Researcher: The target is acyl carrier protein from Bacillota.

Target sequence: MTTFERVKNIIVDSLSCDADQVTLEANLKEDLDADSLEAVELIMAIEDEFGIEIPDEVSTTISTVQQIVDYIDQNA

Starting minibinder: DSEEDEVERKIERDIRRFIFLAAHLRNAFRAFYRSGGGPDDKEFMHRLKRILSVMDRLLNRLARILAEAEAQ

Computed backbone of the complex, before any changes:
Amino acid sequence: MTTFERVKNIIVDSLSCDADQVTLEANLKEDLDADSLEAVELIMAIEDEFGIEIPDEVSTTISTVQQIVDYIDQNA
Amino acid sequence: DSEEDEVERKIERDIRRFIFLAAHLRNAFRAFYRSGGGPDDKEFMHRLKRILSVMDRLLNRLARILAEAEAQ
């Protein structure tokens, strides 16, 4: 599975949103309705899935699915 | 850059996340009391389960960090 497909599965499970809504351009807060608690949960789920660490200063700048995928590809 | 510095950063990050979750728990209980909610409040119970799930994940991470530090 691609990085995007793995991230998409985590987002669908964490946010209970439609898979169709999860595009690379999707904004976690504005398009997928993630609140700040859901954002922390999602970041931690990604860290566990990919065996990486996402510093808080990076996680607070992440707003789109593309940014998550890019970070993983650069750090996993 | 040292392993001790890296472990300290991981612990500090996870403590900040735990403080954030504790604030969310406090706010969820405040909202529950203001609404006059009871044990049938599905929204409160859902939010509580989510907060506790994330806290459990954090506790497991901290336990792993401590176990690794003790193995040295």

Modeller: Structures and binding changes alike are computed rather than measured, and reflect how a model judges each variant's interface.

Researcher: Choose one label for the binder substitutions Glu6→Leu, Arg17→Gly, Arg50→Ala and Arg57→Lys together: beneficial, detrimental or neutral.

Modeller: Detrimental, by prediction. The first two sit in helix 1 and the others in helix 2. Losing two arginines outright may weaken attraction to this acidic target, but neither this design nor the start is placed reliably on it, so no particular contact can be blamed.

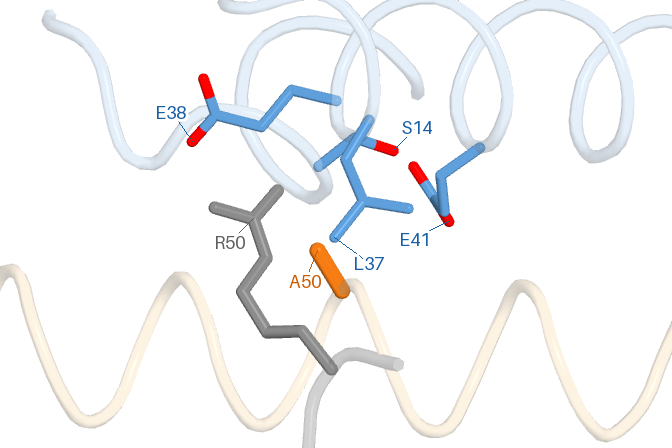
Binder Arg50→Ala, with the old side chain in gray, the new one in orange, and target Ser14, Leu37, Glu38 and Glu41 in blue. In every panel, a dashed line is a polar contact in that particular model; some don't hold up in repeat predictions, and the text doesn't count them.

Researcher: Is Arg13→Asn, in helix 1 of the starting binder, worth synthesizing if my goal is tighter binding?

Modeller: Probably not; predicted binding looks unchanged. A long, positive side chain becomes a short, neutral amide, and the docking stays uncertain. The start remains the incumbent, the design on which new substitutions are made.

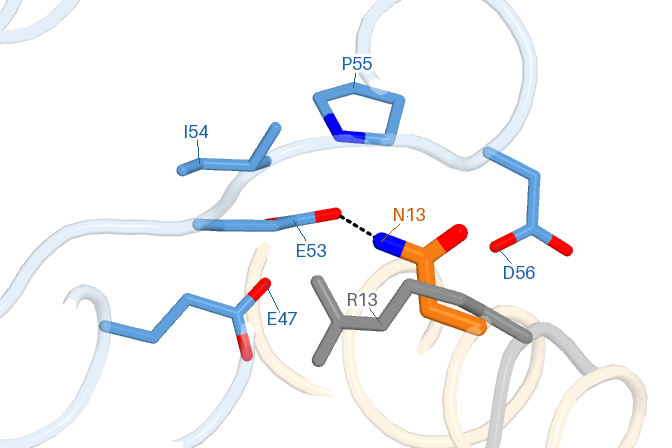
Binder Arg13→Asn with target Glu47, Glu53 and Asp56.

Researcher: Rank Phe20→Gly against the incumbent: which binds the target more strongly?

Modeller: Neither; they look equivalent in the predictions. Glycine removes an aromatic ring from the binder's first helix and generally makes helices less stable. With neither version settling into a clear position, this says little about what the ring could contribute.

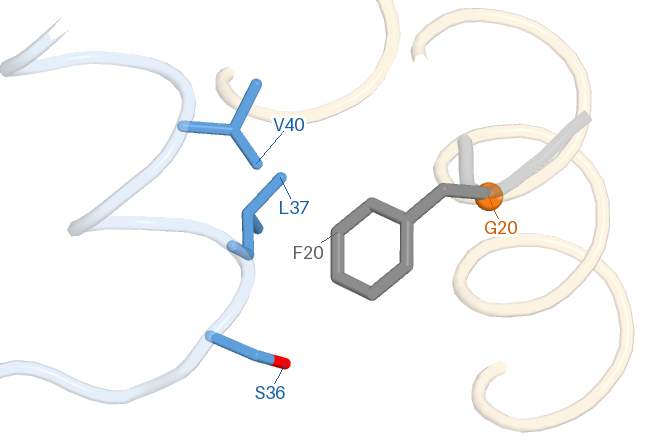
Binder Phe20→Gly with target Ser36, Leu37 and Val40.

Researcher: How would you label Arg16→Ala and His24→Leu in binder helix 1, combined with Arg50→Asn and Arg61→Tyr in helix 2?

Modeller: Detrimental to predicted binding. Three positive charges disappear, which plausibly suits an acidic partner poorly. There are no dependable contacts to compare, and the four substitutions cannot be judged separately.

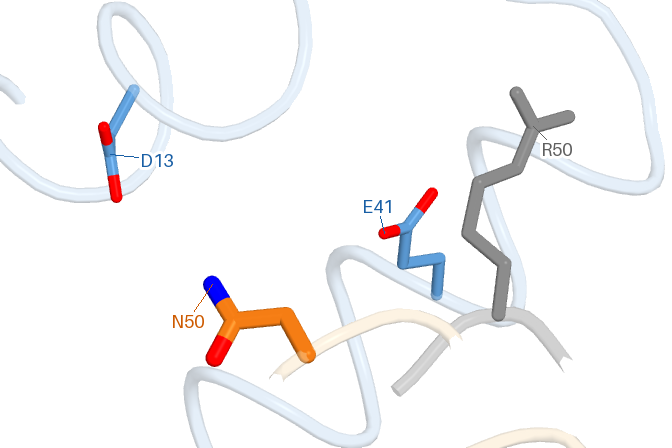
Binder Arg50→Asn with target Asp13 and Glu41, the old binder overlaid on the new pose.

Researcher: Would a design with Arg13→Ser and Arg17→Val be worth making?

Modeller: No, it is expected to bind worse. A small hydroxyl group and a branched hydrophobic group replace two charges one turn apart on binder helix 1. Lost charge or a less stable helix could matter, but the placement is too uncertain to tell.

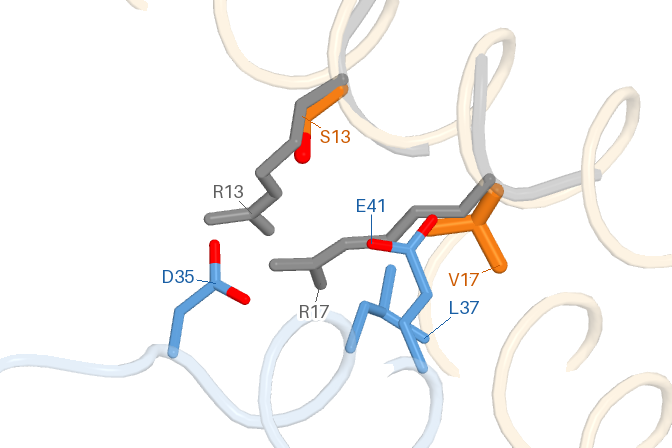
Binder Arg13→Ser and Arg17→Val with target Asp35, Leu37 and Glu41, the old binder overlaid on the new pose.

Researcher: At the same positions, how does Arg13→His with Arg17→Asn rank against the incumbent?

Modeller: The incumbent is predicted to bind more strongly. Both replacements are polar, yet both are shorter than arginine and largely uncharged. Polarity alone seems insufficient for this pair, though there is no trustworthy interface to confirm it.

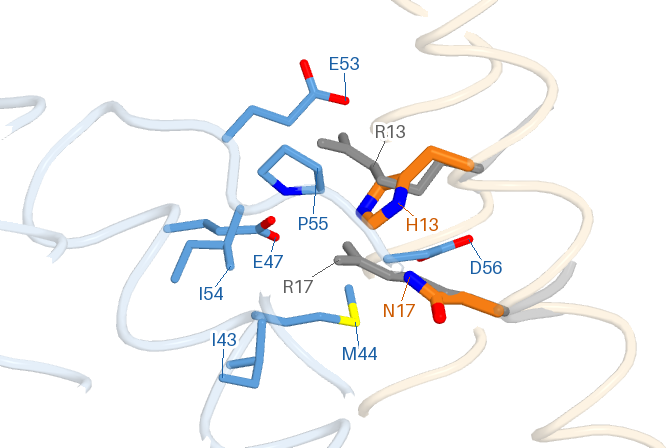
Binder Arg13→His and Arg17→Asn with target Met44, Glu47, Glu53 and Asp56.

Researcher: Is Arg61→Lys, in binder helix 2, beneficial, detrimental or neutral?

Modeller: Detrimental, according to the model. The charge is preserved, so arginine's reach or its ability to form several hydrogen bonds may matter here. That is an inference from chemistry, since the docking remains unresolved.

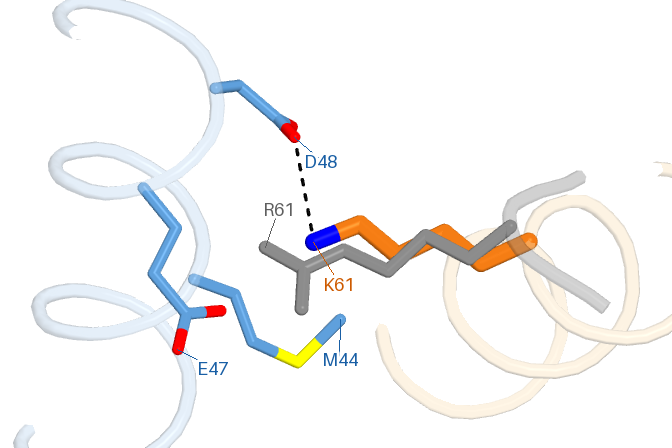
Binder Arg61→Lys with target Met44, Glu47 and Asp48.

Researcher: For tighter binding, should I synthesize Arg17→Tyr?

Modeller: Probably not; computed binding is about the same. Neither design has a settled interface. Here binder helix 1 trades a charge for an aromatic ring at no apparent cost, so net charge alone cannot explain the earlier losses.

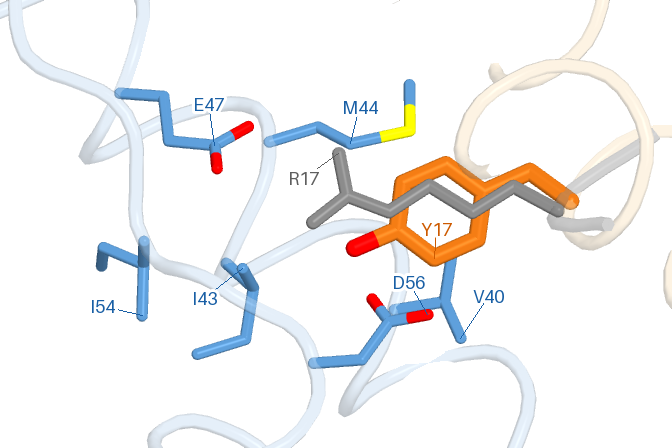
Binder Arg17→Tyr with target Val40, Met44, Glu47 and Ile54.

Researcher: Which binds more strongly, the incumbent or a design with Arg17→Lys, Phe20→Ser, Ile51→Met and Val54→Tyr?

Modeller: The incumbent, by prediction. Binder helix 1 keeps its charge but loses a ring, while two branched hydrophobic residues in helix 2 change shape. Poorer packing is possible, but no reliable contacts explain the result.

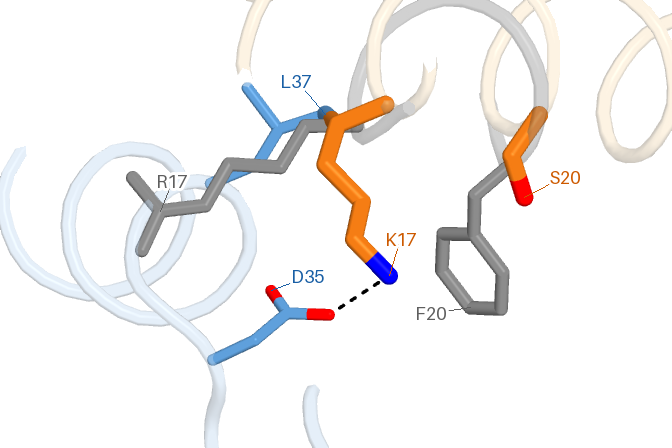
Binder Arg17→Lys and Phe20→Ser with target Asp35 and Leu37, the old binder overlaid on the new pose.

Researcher: What label fits Arg61→Phe?

Modeller: Detrimental, as modelled. The binder's position is still uncertain, but both a positive replacement and an aromatic one now fall short at this site. That suggests a preference for arginine itself.

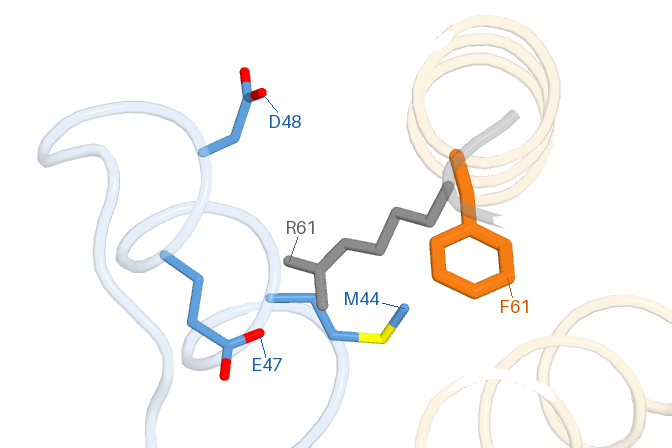
Binder Arg61→Phe with target Met44, Glu47 and Asp48.

Researcher: Is Arg57→Lys worth making on its own?

Modeller: Probably not; expected binding is essentially level with the incumbent's. Binder helix 2 retains its charge, and neither version docks convincingly. The starting sequence stays in place.

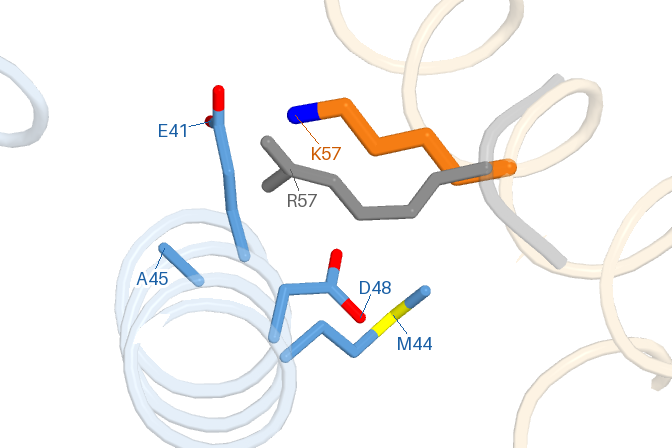
Binder Arg57→Lys with target Glu41, Met44 and Asp48.

Researcher: Rank Val54→Leu, in binder helix 2, against the incumbent.

Modeller: The variant appears stronger in the predictions. Where the valine design has no dependable placement, this one does, with binder Leu54 resting against target Glu41. Leucine reaches one carbon farther and favors helices more, so it may fit better against the nonpolar stem of that glutamate. This design becomes the incumbent.

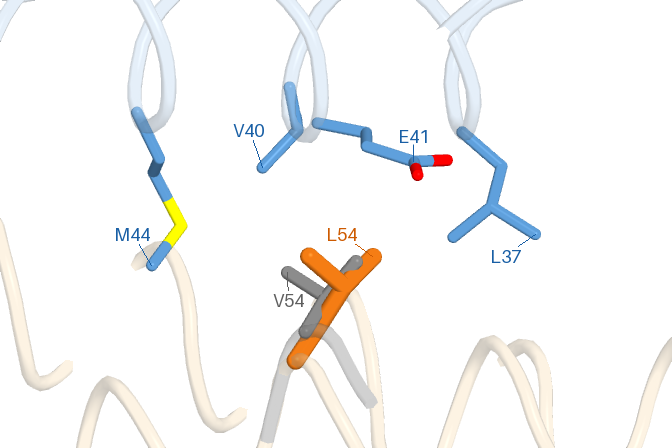
Binder Val54→Leu with target Leu37, Val40, Glu41 and Met44.

Researcher: On that background, choose a label for His24→Leu in binder helix 1.

Modeller: Beneficial, by prediction. Histidine hydrogen-bonds to target Ser36, whereas leucine nestles against target Leu37. Elsewhere, binder Phe20 loses its contact with that Leu37, and binder Arg57 loses a hydrogen bond to the backbone of target Met44. The leucine pairing apparently outweighs these losses, perhaps by shielding hydrophobic surface from water. Leu24 is carried forward, although it also belongs to an earlier losing combination.

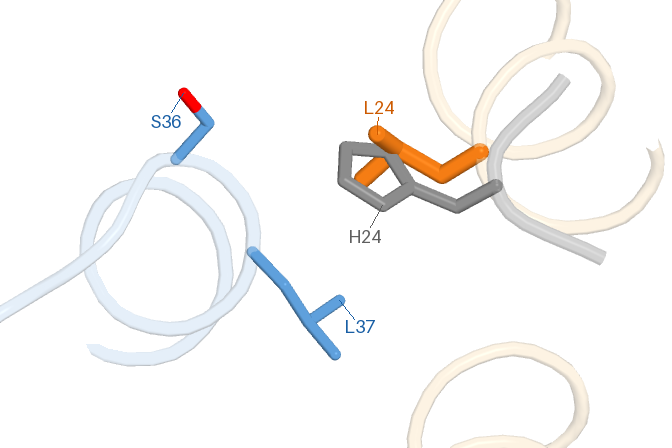
Binder His24→Leu with target Ser36 and Leu37.

Researcher: Is adding Lys10→Arg and Ala23→Glu, both in binder helix 1, worth a synthesis?

Modeller: Yes, likely worth it, as predicted binding improves. Arginine, like the lysine it replaces, lies against target Glu53 and forms a salt bridge with it. Binder position 23 makes no lasting target contact either way. Arginine might offer better bridging geometry, but the contacts do not explain the gain, and neither substitution is isolated. Both join the incumbent.

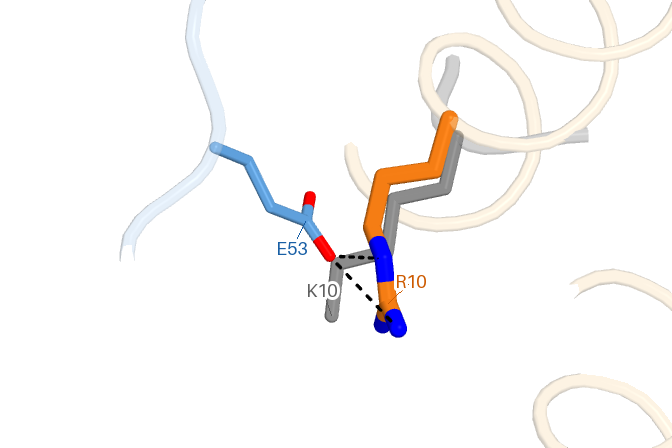
Binder Lys10→Arg with target Glu53.

Researcher: How does Arg13→Tyr compare with this incumbent?

Modeller: The incumbent has the stronger predicted binding and is retained. Binder Arg13 forms salt bridges with target Glu47 and Glu53 and leans on the latter. Tyrosine instead hydrogen-bonds to the backbone of target Ile54 and lies along Ile54, Pro55 and Asp56. These new contacts apparently fail to repay the lost charge pairing or the cost of accommodating a bulky ring.

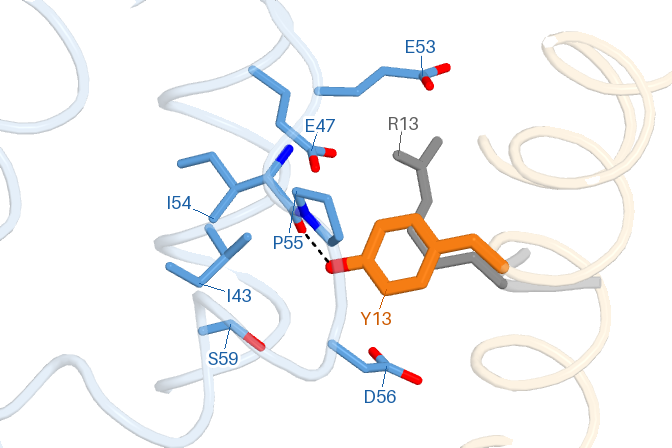
Binder Arg13→Tyr with target Glu47, Glu53, Ile54, Pro55 and Asp56.

Researcher: Beneficial, detrimental or neutral: Arg17→Lys with Arg57→Leu?

Modeller: Detrimental, and the predicted loss is large. In the incumbent, binder Arg17 forms a salt bridge with target Glu47 and a hydrogen bond to the backbone of target Ile54, while binder Arg57 pairs with target Asp48. The variant can no longer be placed reliably. Lysine may struggle to serve both of Arg17's partners, and leucine cannot form a salt bridge, so each helix may lose an anchor. Their shares of the damage are unknown, and neither is kept.

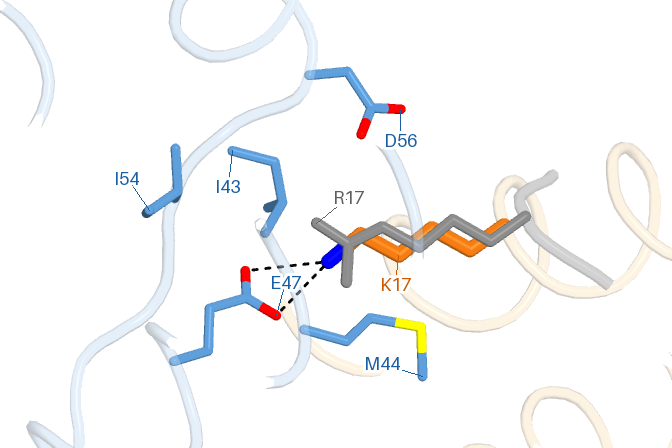
Binder Arg17→Lys with target Met44, Glu47, Ile54 and Asp56.

Researcher: Would Arg57→Lys be worth synthesizing on the present incumbent?

Modeller: Yes, probably; it is predicted to bind more tightly and is carried forward. Lysine keeps the salt bridge with target Asp48 and adds contact with target Met44, although binder Arg13 loses its bridge to target Glu47. Lysine's flexible carbon chain may suit methionine while its tip reaches the acid. The same substitution is neutral in the starting design, so its benefit seems to depend on an established interface.

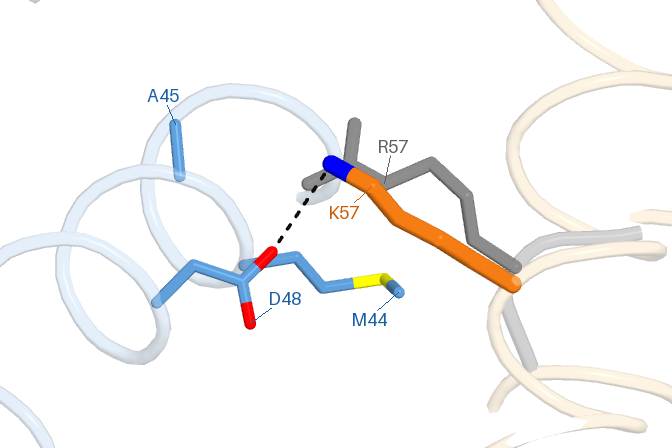
Binder Arg57→Lys with target Met44, Ala45 and Asp48.

Researcher: Rank a design with Asp5→Ala, Arg13→Ser and Arg26→Glu in binder helix 1, plus Leu62→Met in helix 2, against the incumbent.

Modeller: The variant appears stronger in the model, and all four substitutions are kept. Of these positions, only 13 touches the target consistently. Its arginine lies against target Glu53 and Asp56 and forms a salt bridge with Glu53, whereas serine hydrogen-bonds to the backbone of Asp56.

Nearby, binder Arg16 gains packing against target Asp56, and binder Arg17 against target Val40 and Met44. In exchange, Arg17 gives up a salt bridge with target Asp56, binder Arg50 loses one with target Glu38, and binder Arg10 loses its packing against target Glu53. A small residue may let its neighbors settle closer, but serine cannot take the credit alone, and it also appears in an earlier losing pair.

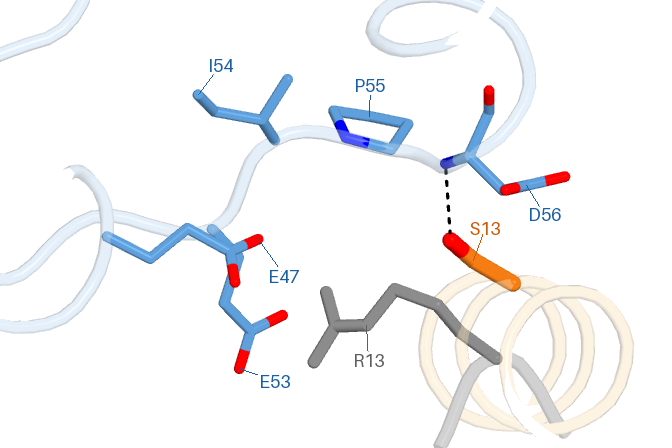
Binder Arg13→Ser with target Glu47, Glu53 and Asp56.

Researcher: Which design is best overall?

Modeller: That last one, with a confidently modelled interface and predicted binding far better than the start's.

Its sequence: DSEEAEVERRIESDIRRFIFLAELLENAFRAFYRSGGGPDDKEFMHRLKRILSLMDKLLNRMARILAEAEAQ

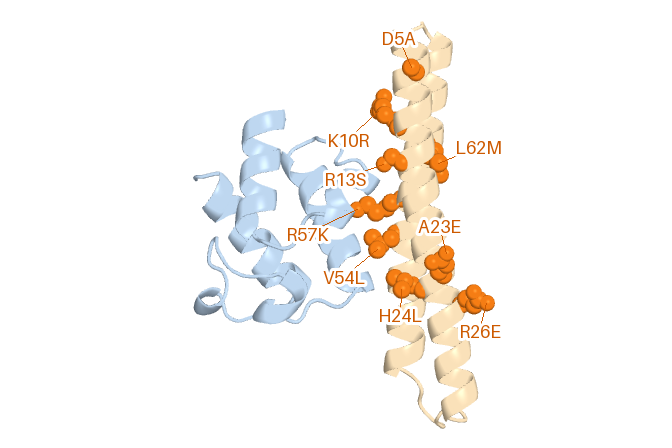
The whole final complex, with the target in pale blue, the binder in pale orange and side chains that differ from the start as orange spheres.

Researcher: What does this target want from a binder?

Modeller: The predictions favor a hydrophobic center bordered by positive side chains. On binder helix 1, Phe20, Leu21 and Leu24 together cover target Ser36, Leu37 and Val40. On helix 2, Ile51 meets target Leu37, Leu54 meets target Glu41 and Met44, and Leu58 also meets Met44. Single substitutions support leucine at binder positions 24 and 54.

Around that center, binder Arg10 pairs with target Glu53, Arg16 with target Asp56, Arg17 and Arg61 with target Glu47, Arg47 with target Asp35, Arg50 with target Glu41, and Lys57 with target Asp48. The choice of positive residue seems to matter: lysine is preferred at binder position 57 once the interface is established, and arginine at 61, though that evidence comes from uncertain placements. Binder position 13 can be a small hydrogen-bonding serine in the final context.

The predictions argue against tyrosine at binder position 13, lysine or phenylalanine at 61, and stripping several interface arginines at once. Above all, they disfavor replacing Arg17 while also removing the charge at 57.